# Editing a nanobody against bacterial ribosome hibernation promoting factor

The target was bacterial ribosome hibernation promoting factor.

Target sequence: MSNNPHVINVGLTFRNVEATDAIKSYATEKITHCLEKFVHQDTEAHVVLRVEKNRQIAEVTFHLNGAHFNGKEESADLYAAIDALVDSLGHQLRKHKEKLTSHH

Starting nanobody, numbered sequentially rather than by an antibody scheme: QLQLVESGGGLVQAGGSLRLSCTASGFNIVMGWFRQGPGKEREFVASIRYLSGKAYYADSVKGRFTISRDNAKNTLYLQMNSLKSEDTAVYYCAASQLNVLASPKRAEYWGKGTRVTVSS

The two are predicted to dock like this:
């Protein structure tokens, strides 16, 4: 009984930001690539990309293994904000995984 | 909504080469090629991820076919070398906004196909 690869569905919301195909693909792929290293089941993540004056902000929320995860990063550049968000999220996920495996 | 337009199909002699192209009109994170030979079901050929460029190939084409993409043009390519009669098929471009494109059931968007005929 083999399972299909786990599906990661990234929902994007844009506020005061043009939703170009380039930024959609970039954000979706970066979040997906980060999460696929850790998921054990089909997963949905919600990402908000927004601009407030001089602040370019990327936020994410999702559930994984019964835990809720969230992140928020900002930068002068929206692509950089996405990169920072993924780095922060990766750190959280690695720490969570290490905590689980250290009890075995 | 995402549309896919293939081109580059045609008649080629066995041992020859052909390059297929597919232009997408919308965002995606994985694109790929499937094919349907005479009397056969549609089967996976190759896929490639948007950023990493990690490519996956069916065993029957490994070493002969190379998938690539140009993200600036949102265009997918399939370089087919050392073609065999068994490669004769309609080749379909496929894309997904999800991380999986390993089977026809996982493809969200399809092109109309481009025919490749390999003659002896």
């Amino acid at each position: 009984m083999s399972n299909n690869p786990h599906v990661i569905n990234v929902g994007l919301t844009f506020r005061n930001v043009e939703a170009t195909d380039a930024i959609k693909s970039y954000a979706t792929e970066k979040i997906t690539h980060c999460l696929e290293k850790f998921v054990h089941q089909d997963t949905e993540a919600h990402v908000v990309l927004r601009v407030e004056k001089n602040r370019q902000i990327a936020e994410v929320t999702f559930h994984l293994n019964g835990a809720h995860f969230n992140g928020k990063e900002e930068s002068a550049d929206l692509y950089a904000a996405i990169d920072a968000l993924v780095d922060s999220l990766g750190h959280q996920l690695r720490k969570h995984k290490e905590k689980l495996t250290s009890h075995h | 909504q995402l549309q896919l337009v293939e081109s580059g199909g045609g008649l080629v002699q066995a041992g020859g080469s052909l390059r297929l192209s597919c232009t997408a009109s919308g965002f995606n994170i994985v694109m790929g090629w499937f094919r349907q030979g005479p009397g056969k079901e549609r089967e996976f050929v190759a896929s490639i991820r948007y950023l990493s460029g990690k490519a996956y190939y069916a065993d029957s084409v490994k070493g002969r076919f190379t998938i690539s993409r140009d993200n600036a043009k949102n265009t997918l390519y399939l370089q087919m070398n050392s073609l065999k009669s068994e490669d004769t098929a309609v080749y379909y471009c496929a894309a997904s906004q999800l991380n999986v494109l390993a089977s026809p059931k996982r493809a969200e968007y399809w092109g109309k196909g481009t025919r490749v005929t390999v003659s002896s």

All structures and binding outcomes here were predicted by computation, and none was measured.

## Trial 1: Y50→Q

Binder Y50, which packed against target S25, was changed to glutamine. The predicted effect was negative, and the starting design was kept. The variant could not be placed reliably on the target, perhaps because a flexible amide covered the helix surface less well than a ring.

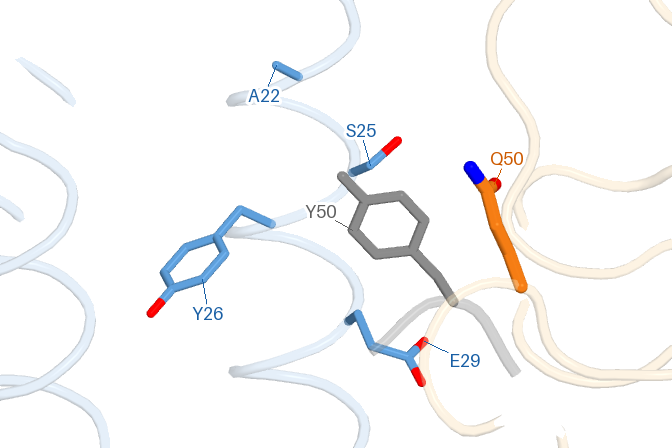
Y50→Q near target S25 and E29, with the old side chain gray, the new one orange and target residues blue. The close-ups each come from a single predicted structure, whose polar contacts are dashed; only those that persist from model to model count as bonds in the text.

## Trial 2: N28→L, G53→R, R106→L

Binder N28 made a backbone hydrogen bond to target S25, G53 had no stable contact, and R106 grazed target P5 and V7. Replacing all three brought a large predicted loss, and the edits were dropped. No dependable binding geometry emerged, and no single edit could be blamed.

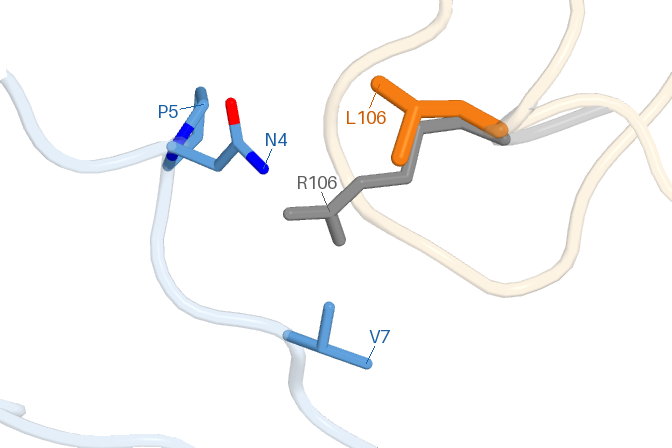
R106→L overlaid on the earlier pose, near target N4, P5 and V7.

## Trial 3: R49→Q, Y50→H, S52→R

Binder R49 formed salt bridges with target E29 and E36, while Y50 lay against S25 and S52 brushed E29. The variant scored far below the starting design and was discarded. Its placement was uncertain. Removing the charge that paired with the glutamates may have contributed, although that edit was not tested alone.

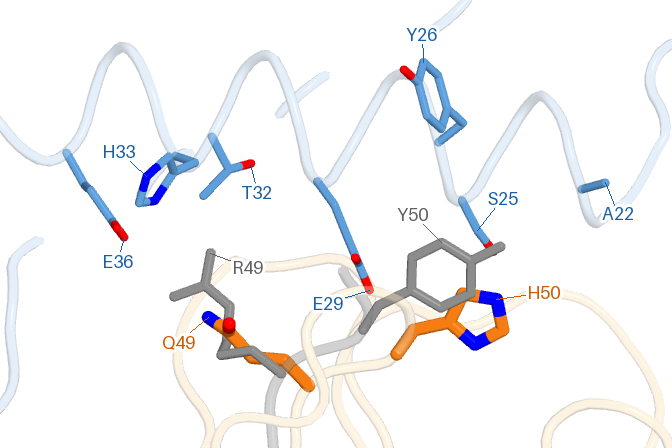
Y50→H and R49→Q near target S25, E29, H33 and E36.

## Trial 4: I29→P, V100→I, R106→T

Binder I29 rested on target T28, E29 and T32, and V100 on target P5 and V7, which R106 also grazed. The predicted effect was strongly negative, so none of the edits was kept. The complex was poorly defined. Proline could have distorted the binder loop, or isoleucine could have crowded the target's N-terminal segment.

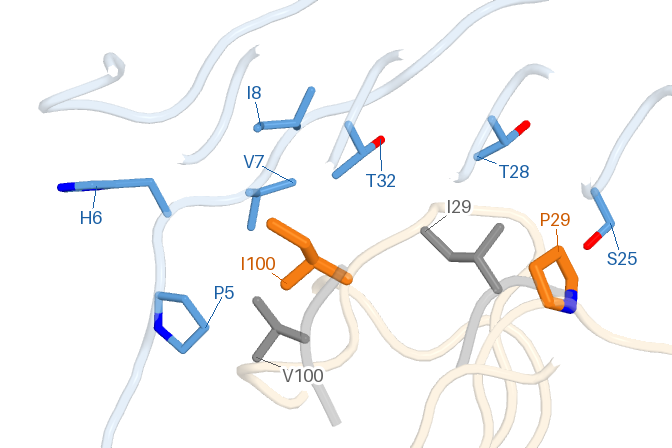
V100→I and I29→P near target P5, V7, T28 and T32.

## Trial 5: Q97→P

Binder Q97 made only glancing contact with target T28. Proline here produced a large predicted loss and was rejected. No reliable pose remained. With so little contact to lose, the likelier cause was proline's restriction of the backbone leading into binder residues 98 to 100.

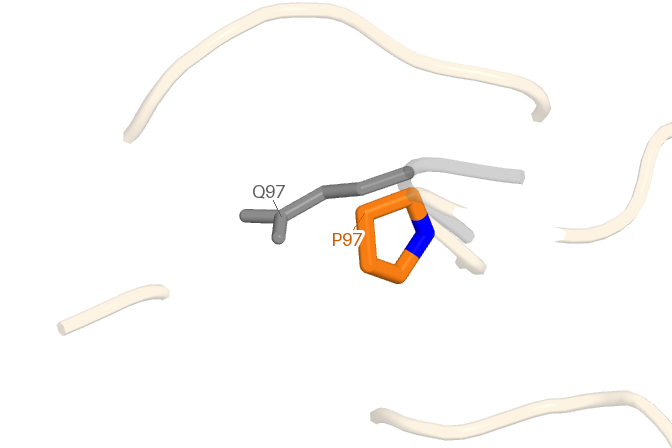
Q97→P overlaid on the earlier pose, with no target residue close enough to draw.

## Trial 6: I29→F, L98→K, R106→Q

Binder I29 contacted target T28, E29 and T32, L98 packed against target N9, and R106 skimmed P5 and V7. This combination scored far below the starting design and was set aside. Its orientation was unresolved. A bulky ring at 29 or a charge at 98 may have fitted poorly.

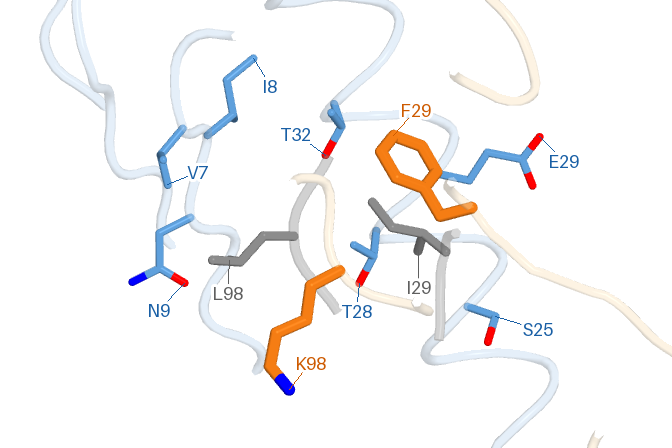
I29→F and L98→K near target V7, N9, T28 and T32.

## Trial 7: F27→L, L98→K

Binder F27 covered target D21, K24 and S25, and L98 met target N9. The result was a large predicted loss, leaving the starting design in place. There was no trustworthy complex to inspect. Both variants carrying K98 had fared badly, but losing the ring at 27 was an equally plausible cause here.

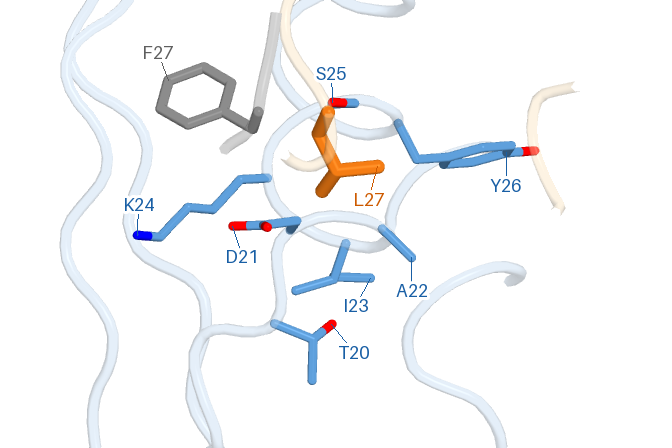
F27→L overlaid on the earlier pose, near target D21, K24 and S25.

## Trial 8: L98→V

Binder L98, in contact with target N9, was shortened to valine. This gave a predicted gain and became the best design so far. V98 touched target V7 as well as N9, although binder N99 stopped packing against target I8. A compact, β-branched side chain probably suited this extended stretch of the target.

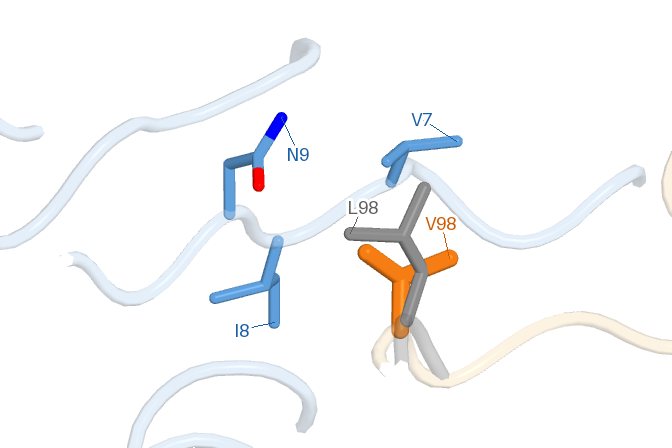
L98→V beside target V7, I8 and N9.

## Trial 9: G26→S, I29→M

In the V98 design, binder G26 just reached target D21, and I29 lay across target S25, T28, E29 and T32. The pair of edits scored far below that design and was dropped. No clear binding mode was found. The loop may have needed glycine's backbone freedom, isoleucine's branched shape, or both.

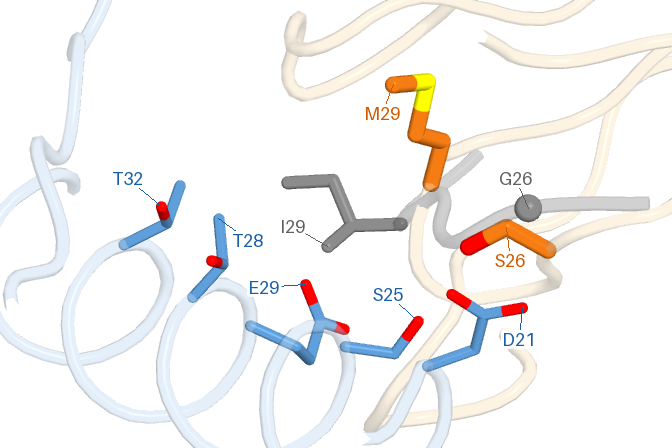
I29→M and G26→S overlaid on the earlier pose, near target D21, S25, T28 and T32.

## Trial 10: F27→D, I29→R, V100→L

Binder F27 and I29 lined the target helix from D21 to T32, while V100 touched target V7. A large predicted loss followed, and the edits were abandoned. The variant lacked a dependable pose, plausibly because two hydrophobic packing residues had become charged, with the new aspartate near target D21.

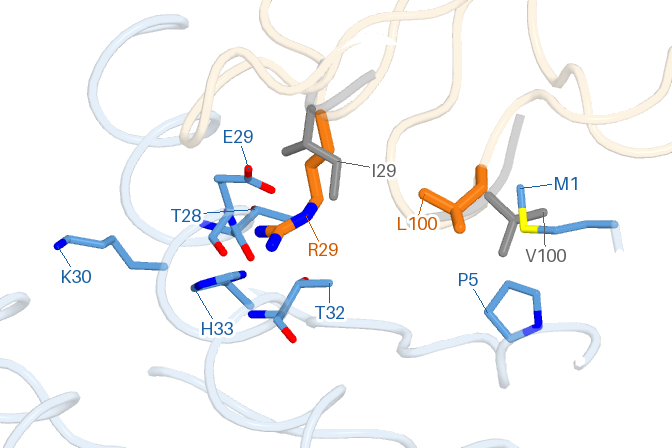
I29→R and V100→L overlaid on the earlier pose, near target P5, T28, E29 and T32.

## Trial 11: Y50→I

Binder Y50, still against target S25, was changed to isoleucine. The variant scored below the best design so far, so tyrosine stayed. I50 made no lasting contact, and binder V98 lost its packing against target N9. In this setting, isoleucine was apparently too short to replace the ring.

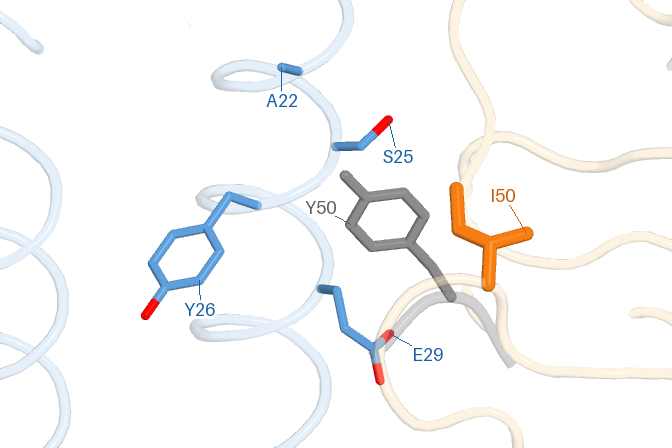
Y50→I near target A22, S25, Y26 and E29.

## Trial 12: F27→M, N99→T

Binder F27 sat on target D21, K24 and S25. Binder N99 hydrogen-bonded to the backbone of target H6 and I8 and packed against T32. The predicted effect was strongly negative, and neither edit was retained. The pose was uncertain. Threonine probably could not reproduce the amide's hydrogen bonds, though removing the ring may also have mattered.

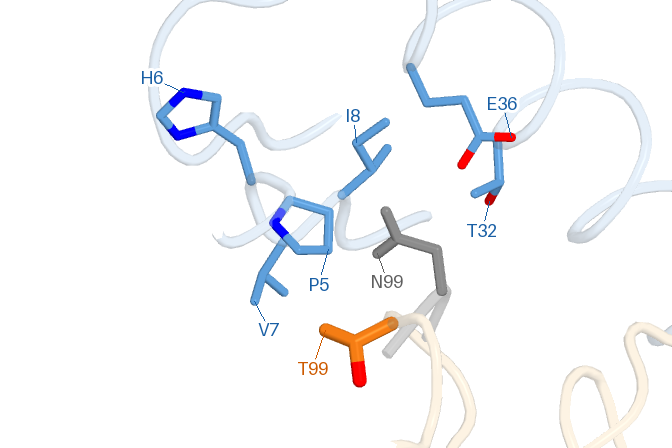
N99→T overlaid on the earlier pose, near target H6, I8 and T32.

## Trial 13: N28→K, R49→K, S52→Y

Binder N28 made a backbone hydrogen bond to target S25, R49 paired with target E29 and E36, and S52 lightly touched E29. Together the edits scored above the best design so far, and all were carried forward with V98.

K28 kept the backbone bond, and K49 kept only the E36 salt bridge. Y52 packed against target E29, K30 and H33, and both it and binder L51 gained backbone hydrogen bonds to E29. Binder N99 regained its packing against target I8, while I29 lost T32. The tyrosine's broader coverage of the helix may have helped, but its contribution was not isolated.

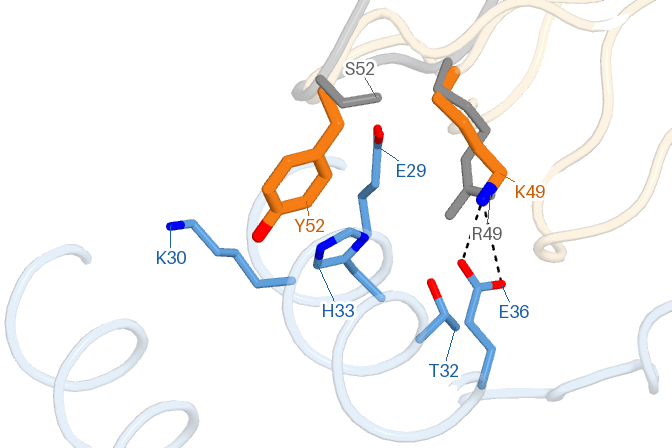
R49→K and S52→Y near target E29, K30, H33 and E36.

## Trial 14: A55→T

Binder A55, which had no persistent target contact, became threonine. The predicted loss was large, and alanine was kept. T55 also stayed off the target. Binder Y52 lost target K30, while R106 gained packing against target V7 and a salt bridge to D42. These contacts did not explain so large a loss.

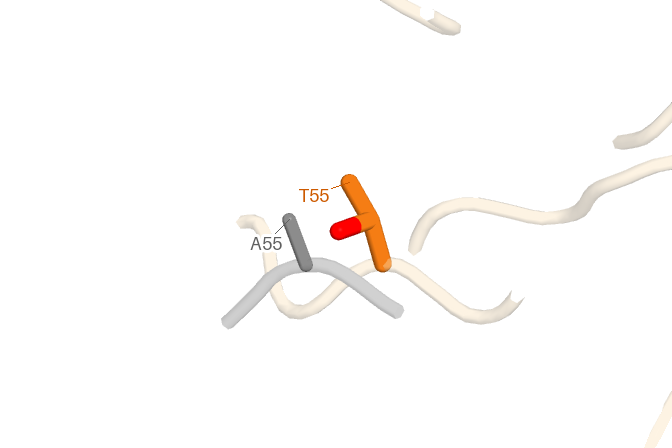
A55→T, with no target residue close enough to draw.

## Trial 15: Y50→I, A55→T, K105→S

Binder Y50 now touched target S25 and made a backbone hydrogen bond to E29, whereas A55 and K105 had no regular partners. The prediction was essentially unchanged, and the edits were not adopted. I50 kept only the backbone bond, and T55 and S105 made no stable contacts. The penalty seen with T55 alone was evidently offset, for reasons the contacts did not reveal.

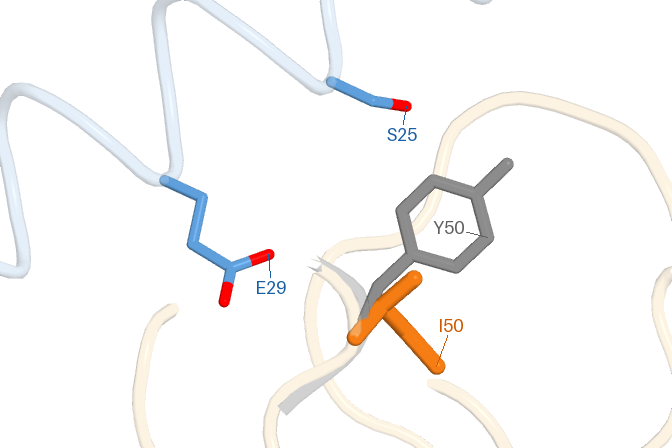
Y50→I beside target S25 and E29.

## Trial 16: Y50→I, E108→Q

Binder Y50 contacted target S25 and E29 as before, and E108 had no consistent partner on the target. The predicted effect was positive, and both edits were kept. I50 only grazed E29, Q108 remained out of contact, and binder R106 gained packing against target V7. Neutralizing position 108 may have freed nearby R106, but E108→Q was never tested alone, and the neighbors of I50 had changed since trial 11.

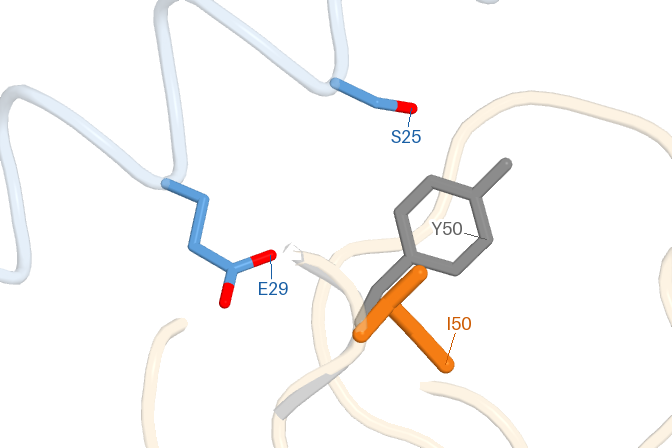
Y50→I with target S25 and E29.

## The resulting design and what the predictions favored

The best design overall came from trial 16 and scored far above the start, with a confidently predicted interface. It carried N28→K, R49→K, Y50→I, S52→Y, L98→V and E108→Q.

Final sequence: QLQLVESGGGLVQAGGSLRLSCTASGFKIVMGWFRQGPGKEREFVASIKILYGKAYYADSVKGRFTISRDNAKNTLYLQMNSLKSEDTAVYYCAASQVNVLASPKRAQYWGKGTRVTVSS

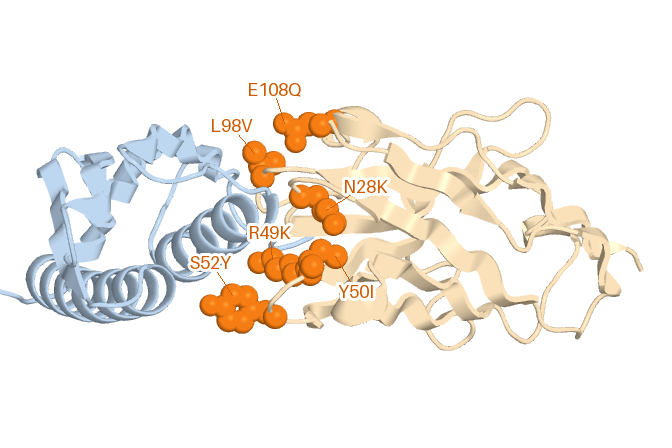
The whole final complex, with the target pale blue, the binder pale orange and side chains that differ from the start as orange spheres.

The predictions favored a binder that engaged two parts of the target. Along the helix from D21 to E36, this meant aromatic binder residues at 27 and 52, branched hydrophobic residues at 29 and 51, and a positive charge at 49 facing target E36. Backbone hydrogen bonds from binder positions 28, 51 and 52 accompanied that packing. Against target P5 to N9, the favored arrangement was compact valines at binder 98 and 100, with R106 alongside target V7. Between the valines, N99 hydrogen-bonded to the target backbone and to E36. Only L98→V gave a predicted gain as a single edit.

The predictions disfavored proline at binder 97 and, when introduced alone, glutamine at 50 or threonine at 55. Isoleucine at 50 fared differently depending on the accompanying edits. Every variant that replaced binder F27, I29, N99 or V100, or put lysine at 98, showed a large predicted loss. Although those edits always came in combination, the predictions favored preserving these four residues and keeping position 98 small and nonpolar.